# Reading an antibody interface with prefoldin subunit 4

The starting design is an antibody Fv that sits against an acidic, helical surface of its target, eukaryotic prefoldin subunit 4. Every structure and outcome here is a computed prediction, not an experimental measurement.

Target sequence: MSEVVVTKDDQASINLFGRLNNRYHEASNELASLKKKLEDLEEASNEIMISDEDNTKYLLGEVFVRVENDEADELIDNETERSKAEIEKLHEEMNQAKSKMEELKVVLYAKFGNNINLEED

Starting design: VH: QVQLVQSGAEVRKPGASTKVSCKASGYTFTSFPIHWVRQAPGQGLEWMGIISAKSGRATYAQKLQGRVTMTRDTSTSTVYMELSSLRSEDTAVYYCARLTFIPVPNEGWGGYWGQGTLVTVSS VL: QSVLTQPSSVSGTPGQRVTISCSGSSSNIGPKDVNWYQQLPGTAPKLLIYGNDERPSGVPDRFSGSKSGTSASLAISGLQSEDEADYYCAAQDRSRKILVFGGGTKLTVL

Binder residues carry H: or L: for the heavy or light chain, and unprefixed residues belong to the target. Numbering runs sequentially along each chain.

In CDR-H3, H:Thr100 hydrogen-bonds to Glu42, H:Ile102 rests against Leu41 and Glu42, and H:Val104 meets Lys35 and Leu38. CDR-H2 covers the hydrophobic pair Met49 and Ile50, while L:Lys32 and L:Arg94 form salt bridges with Asp73 and Asp77. Each round applies one or more swaps to the parent, the best design so far.

## Round 1

The swaps are H:Ile50Arg + H:Arg57Leu + H:Phe101Ile. In the parent, H:Ile50 lies against Met49 and Ile50, H:Arg57 pairs with Glu47, and H:Phe101 grazes Glu42.

This variant's predicted binding is far weaker than the parent's. The new side chains cannot be placed reliably. A charge forced against a hydrophobic patch is a plausible cause, but the three swaps cannot be separated.

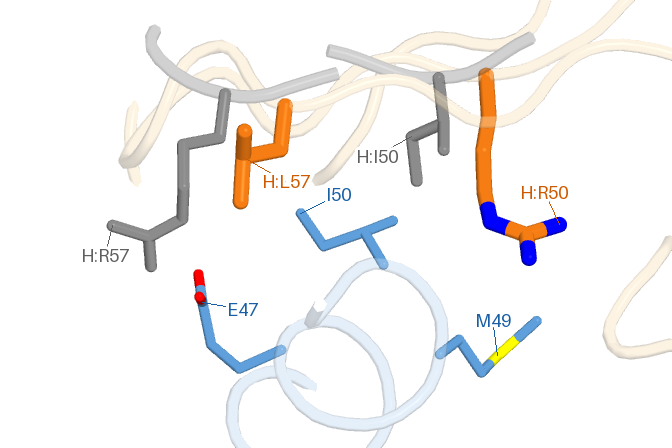
H:Ile50Arg + H:Arg57Leu near Glu47, Met49 and Ile50, with old side chains gray, new ones orange and target residues blue. Only one of the repeated predictions is pictured each time, with dashes for its possible hydrogen bonds; a bond that most other predictions lack is treated as absent in the text.

## Round 2

H:Arg57Ile + L:Gln92Tyr + L:Arg94Tyr replaces the arginines that bridge to Glu47 and to Asp73 and Asp77. It also replaces L:Gln92, which hydrogen-bonds to Ser45 and leans on Met49.

The prediction: a much worse binder. No dependable pose emerges. Tyrosine cannot offset the aspartates' charge as arginine does, which may contribute.

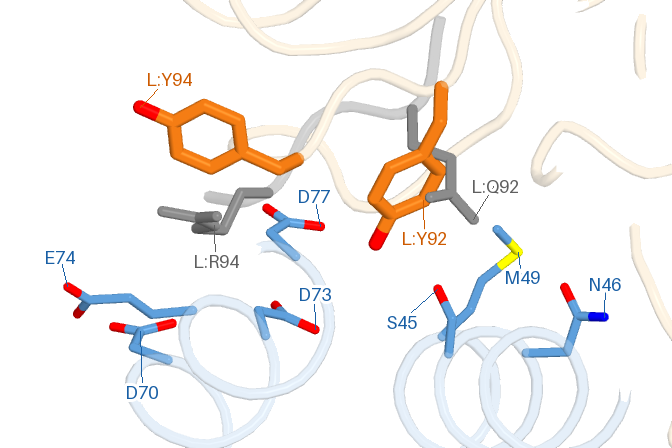
L:Arg94Tyr + L:Gln92Tyr near Ser45, Met49, Asp73 and Asp77.

## Round 3

H:Gly111Asp adds an acidic side chain at a CDR-H3 position with no stable target contact.

The modelled variant seems to bind about as strongly as the parent, which is retained. The aspartate finds no steady partner either, probably explaining the tolerance. The H:Arg57 bridge to Glu47 disappears without evident cost.

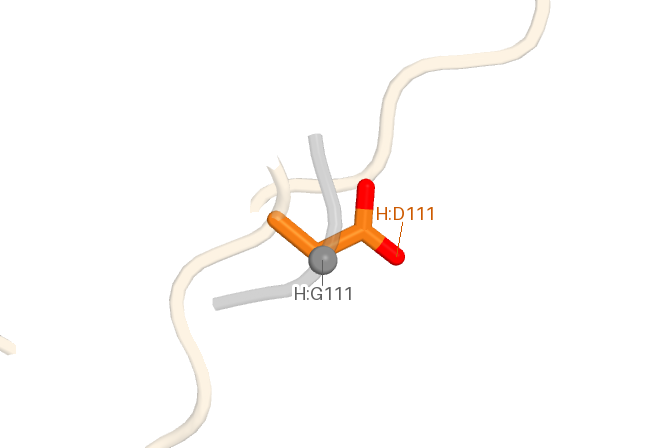
H:Gly111Asp, with no target residue close enough to draw.

## Round 4

Next comes H:Arg57His + L:Pro31Ala + L:Arg94Ile. The parent's H:Arg57 pairs with Glu47, L:Pro31 brushes Asp77, and L:Arg94 bridges to Asp73 and Asp77.

With these swaps, the binder is predicted to hold the target less tightly. H:His57 settles against Ile50, L:Ala31 has no steady contact, and L:Ile94 only skims Asp73. H:Glu107 gains a salt bridge to Lys35, but losing the aspartate bridges may outweigh it.

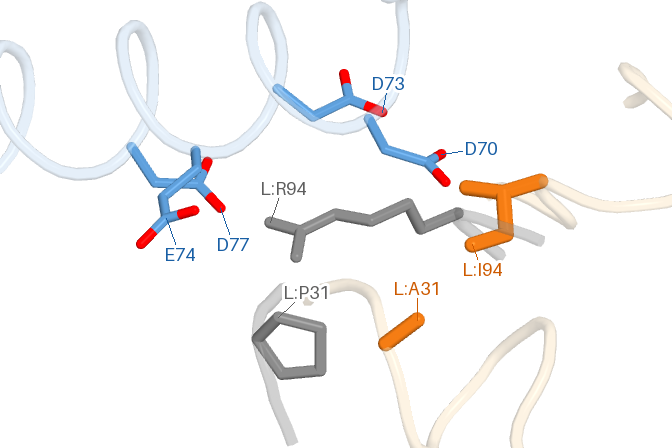
L:Arg94Ile + L:Pro31Ala near Asp70, Asp73, Glu74 and Asp77.

## Round 5

H:Asn106Ser shortens a polar CDR-H3 residue that just reaches Lys35.

When this swap is applied, binding is expected to strengthen, and the variant becomes the parent. The serine hydrogen-bonds to Glu39, suggesting that its short hydroxyl side chain suits that carboxylate. The gain comes despite loss of the H:Arg57 bridge to Glu47.

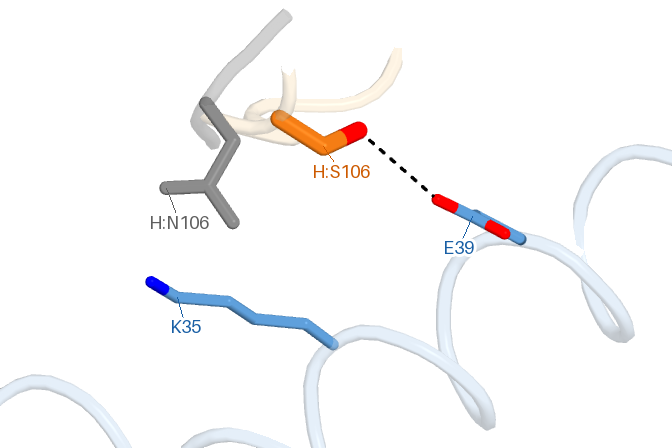
H:Asn106Ser near Lys35 and Glu39.

## Round 6

The swaps are H:Ile102Leu + L:Lys32Asn + L:Arg94Ile. H:Ile102 now nestles among Leu38, Glu39 and Glu42, and both light-chain residues bridge to Asp73 and Asp77.

Carrying these swaps, the design is predicted to bind far worse than the parent. Its pose is too uncertain to read. Removing both positive charges from the aspartate pair is a likely cost, although leucine's different branching could also matter.

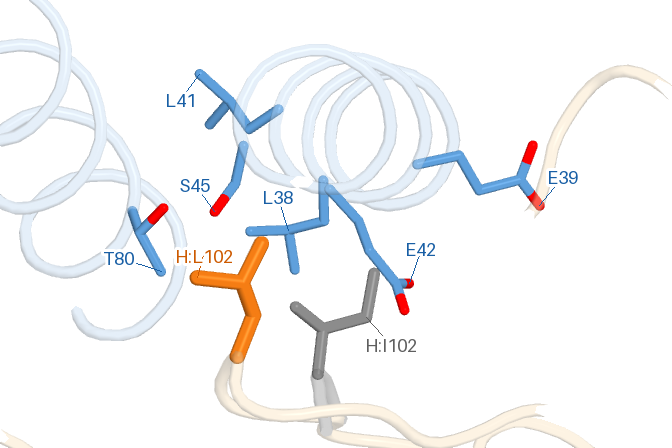
H:Ile102Leu among Leu38, Glu39, Leu41, Glu42, Ser45 and Thr80.

## Round 7

This round tries H:Arg57Ala + H:Thr59Ile + L:Asn52Tyr. In the current parent, H:Arg57 pairs with Asp52, H:Thr59 hydrogen-bonds to the backbone of Met49 and Ile50, and L:Asn52 grazes Lys84.

The variant's computed binding is far weaker than the parent's. H:Ala57 brushes Ile50, H:Ile59 rests against it, and L:Tyr52 has no stable contact. L:Arg94 also loses its packing against Glu74. Isoleucine lacks threonine's hydroxyl, so the missing hydrogen bonds may account for part of the drop.

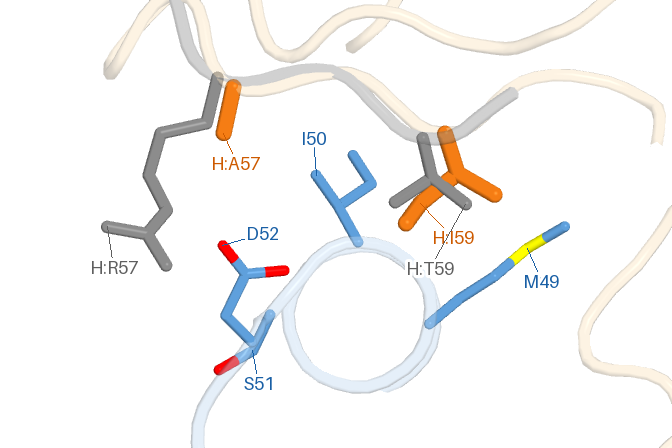
H:Thr59Ile + H:Arg57Ala near Met49, Ile50, Ser51 and Asp52.

## Round 8

H:Arg57Tyr + H:Thr100Val + L:Ile98Thr changes residues that respectively bridge to Asp52, hydrogen-bond to Glu42 and lightly touch Met49.

The prediction: a better binder, so all three swaps enter the parent. H:Tyr57 grazes Ile50, H:Val100 sits against Glu42, and L:Thr98 still only brushes Met49. Nearby, H:Val104 gains packing against Leu38, and the H:Pro105 backbone hydrogen-bonds to Lys35. CDR-H3 may be better seated, but no single swap can take the credit.

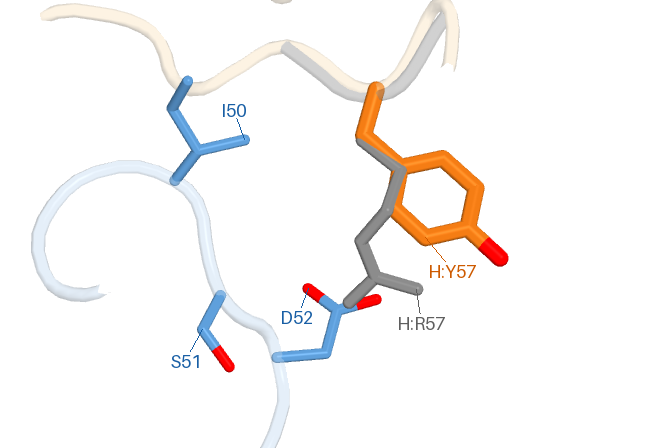
H:Arg57Tyr near Ile50, Ser51 and Asp52.

## Round 9

H:Leu99Asp changes a leucine at the base of CDR-H3 that has marginal contact with Glu42.

The modelled variant seems to bind much less strongly than the parent, and it has no trustworthy pose. The new carboxylate may repel Glu42, or the loop may need leucine for support.

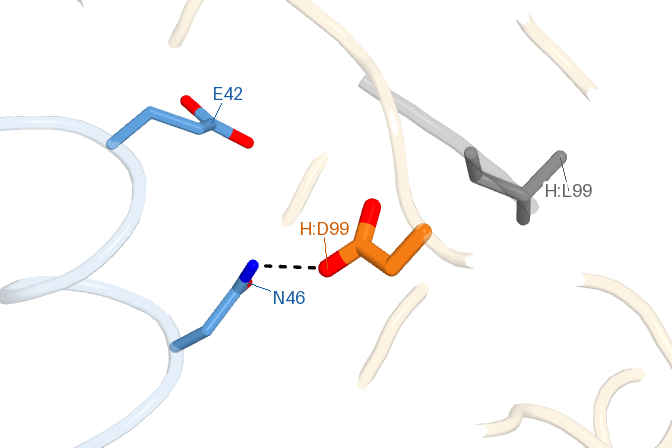
H:Leu99Asp near Glu42 and Asn46.

## Round 10

The swaps are H:Trp109Asn + L:Pro31His + L:Gln92His. H:Trp109 lies across Glu39 and Glu42, L:Pro31 skims Asp77, and L:Gln92 engages Ser45 and Met49.

With these swaps, the binder is predicted to grip less tightly. H:Asn109 has no steady contact, L:His31 still skims Asp77, and L:His92 keeps Met49 but lacks the Ser45 hydrogen bond. CDR-H3 also loses its hydrogen bonds to Lys35 and Glu39 and the H:Val104 contact with Leu38. The large tryptophan ring may have been bracing the loop.

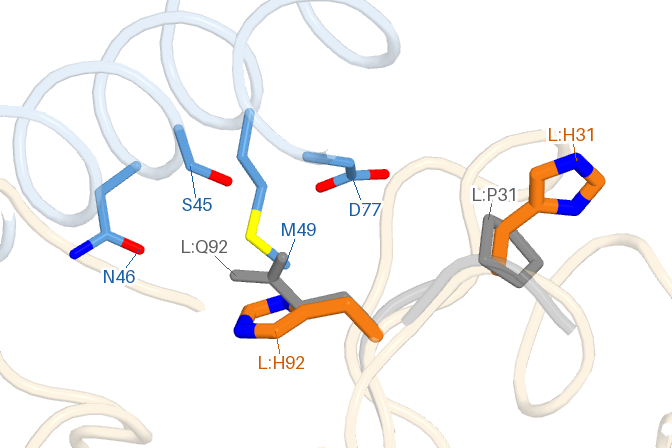
L:Gln92His + L:Pro31His near Ser45, Asn46, Met49 and Asp77.

## Round 11

L:Gln92Arg alone replaces the glutamine that hydrogen-bonds to Ser45 and leans on Met49.

When this swap is applied, predicted binding strengthens, and the variant becomes the parent. Arginine bridges to Glu42, hydrogen-bonds to Asn46 and lies along Ser45 and Met49. Its length probably lets it keep the packing while delivering a charge to Glu42. Other contacts shift too: Glu43 gains packing from H:Trp109 and loses its bridge to H:Lys54.

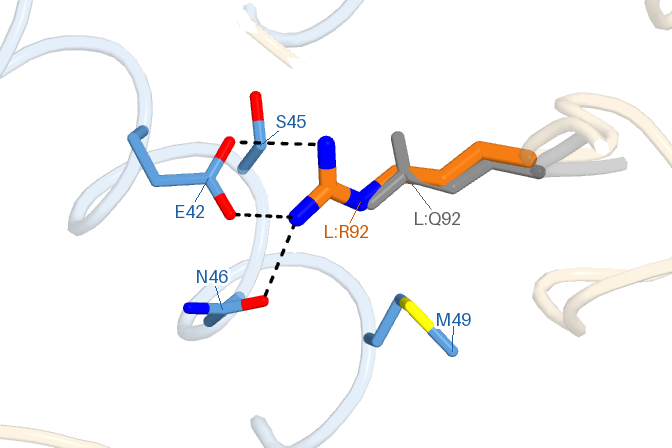
L:Gln92Arg near Glu42, Ser45, Asn46 and Met49.

## Round 12

L:Lys32Asn, part of round 6, now comes alone. The lysine bridges to Asp73 and Asp77.

Carrying this swap, the design is predicted to bind worse than the parent. Asparagine hardly reaches Asp77, and L:Arg94 also loses its bridge to Asp73. A short, neutral side chain apparently cannot replace lysine's reach and charge.

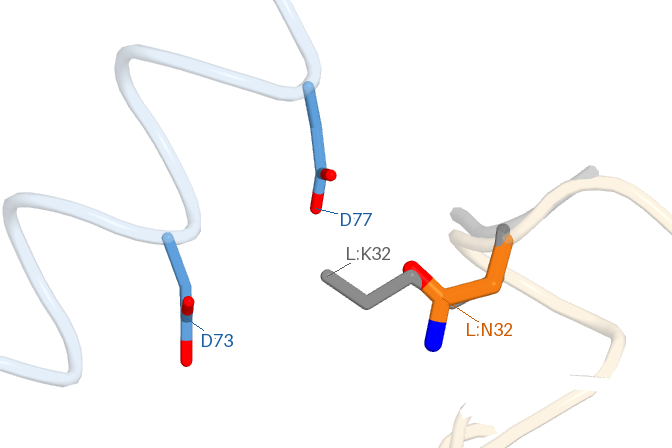
L:Lys32Asn near Asp73 and Asp77.

## Round 13

H:Val100Pro changes the valine that rests against Glu42.

This variant's predicted binding is on par with that of the parent, which stays. Proline makes the same contact, suggesting that either compact nonpolar residue fits. Elsewhere, gains and losses seem to cancel: the H:Lys54 bridge to Glu43 returns, for example, while H:Trp109 leaves Glu43.

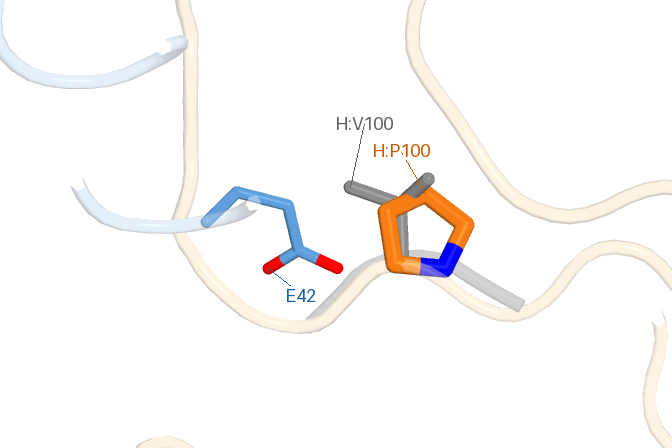
H:Val100Pro near Glu42.

## Round 14

The swaps are H:Ile51Met + H:Ser52Gln + L:Asp33Ser. H:Ile51 grazes Ile50 and H:Ser52 sits against it, while L:Asp33 bridges to Lys84 close to the like-charged Glu81.

The prediction: essentially unchanged binding, so the parent stays. H:Met51 has no steady contact, H:Gln52 keeps Ile50 and hydrogen-bonds to Glu47, and L:Ser33 brushes Thr80. L:Asp53 takes over the Lys84 bridge, while H:Thr59 loses its bond to Met49. These exchanges plausibly balance.

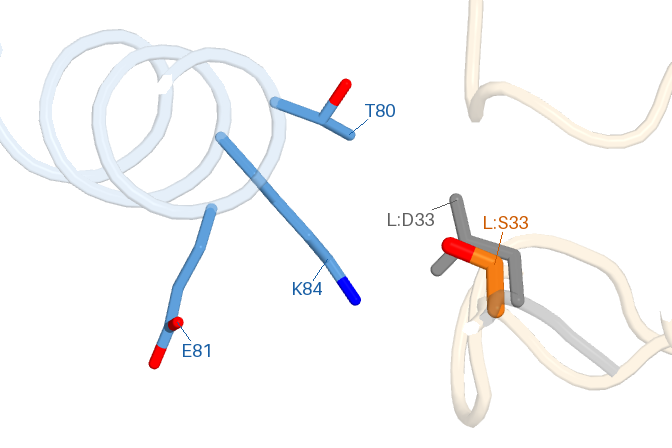
L:Asp33Ser near Thr80, Glu81 and Lys84.

## Round 15

H:Ser106Leu replaces the serine that touches and hydrogen-bonds to Glu39.

The modelled variant seems to bind about as strongly as the parent, and the swap is not kept. Leucine has no stable contact, and H:Thr59 loses its bond to Ile50. A new hydrogen bond from the H:Phe101 backbone to Glu42 may compensate. The Glu39 bond thus looks dispensable, and the contacts do not fully explain round 5.

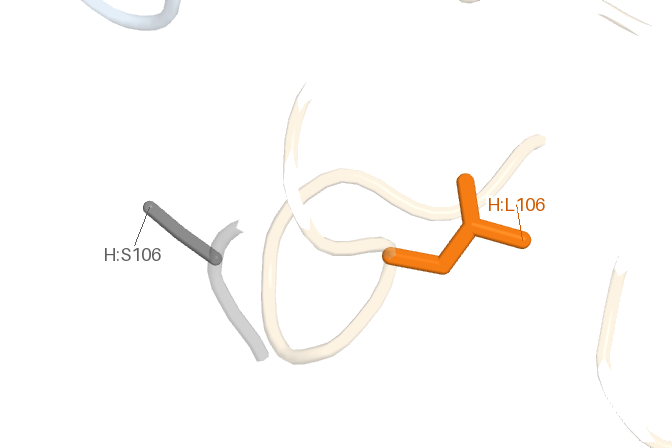
H:Ser106Leu, with the old binder laid onto the new pose and no target residue close enough to draw.

## The resulting design and what the target favors

The best design is the parent from round 11, carrying H:Arg57Tyr + H:Thr100Val + H:Asn106Ser + L:Gln92Arg + L:Ile98Thr. It is predicted to bind far better than the start, with moderate confidence in its modelled interface.

Final design: VH: QVQLVQSGAEVRKPGASTKVSCKASGYTFTSFPIHWVRQAPGQGLEWMGIISAKSGYATYAQKLQGRVTMTRDTSTSTVYMELSSLRSEDTAVYYCARLVFIPVPSEGWGGYWGQGTLVTVSS VL: QSVLTQPSSVSGTPGQRVTISCSGSSSNIGPKDVNWYQQLPGTAPKLLIYGNDERPSGVPDRFSGSKSGTSASLAISGLQSEDEADYYCAARDRSRKTLVFGGGTKLTVL

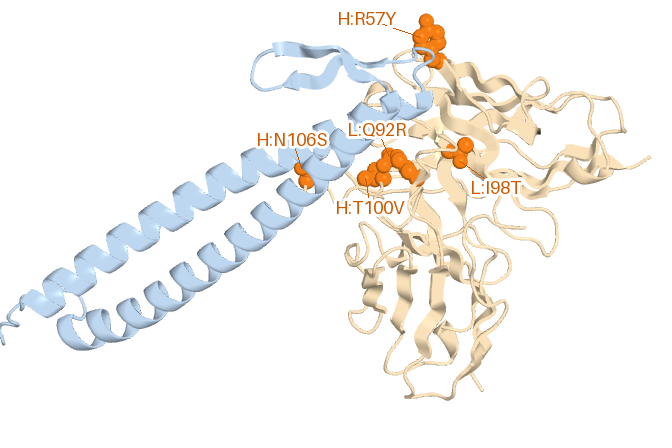
The final complex, with the target pale blue, the binder pale orange and side chains that differ from the start as orange spheres.

The predictions favor long, positive side chains facing the target's acids: L:Arg92 at Glu42, and L:Lys32 and L:Arg94 at Asp73 and Asp77. Single swaps support the first two, whereas L:Arg94 is only tested in combinations.

They also favor a closely packed CDR-H3, with valine or proline at H:100 and with H:Ile102, H:Val104 and H:Trp109 covering the helix from Leu38 to Glu43. Serine or leucine serves at H:106. At Met49 and Ile50, the favored designs keep hydrophobic H:Ile50 and the hydroxyl of H:Thr59, while H:57 needs no charge.

The clearest things to avoid are aspartate at H:99 and a short, neutral residue at L:32. Combined swaps argue more tentatively against a charge at H:50, a small residue at H:109, rings at L:92 and a neutral residue at L:94.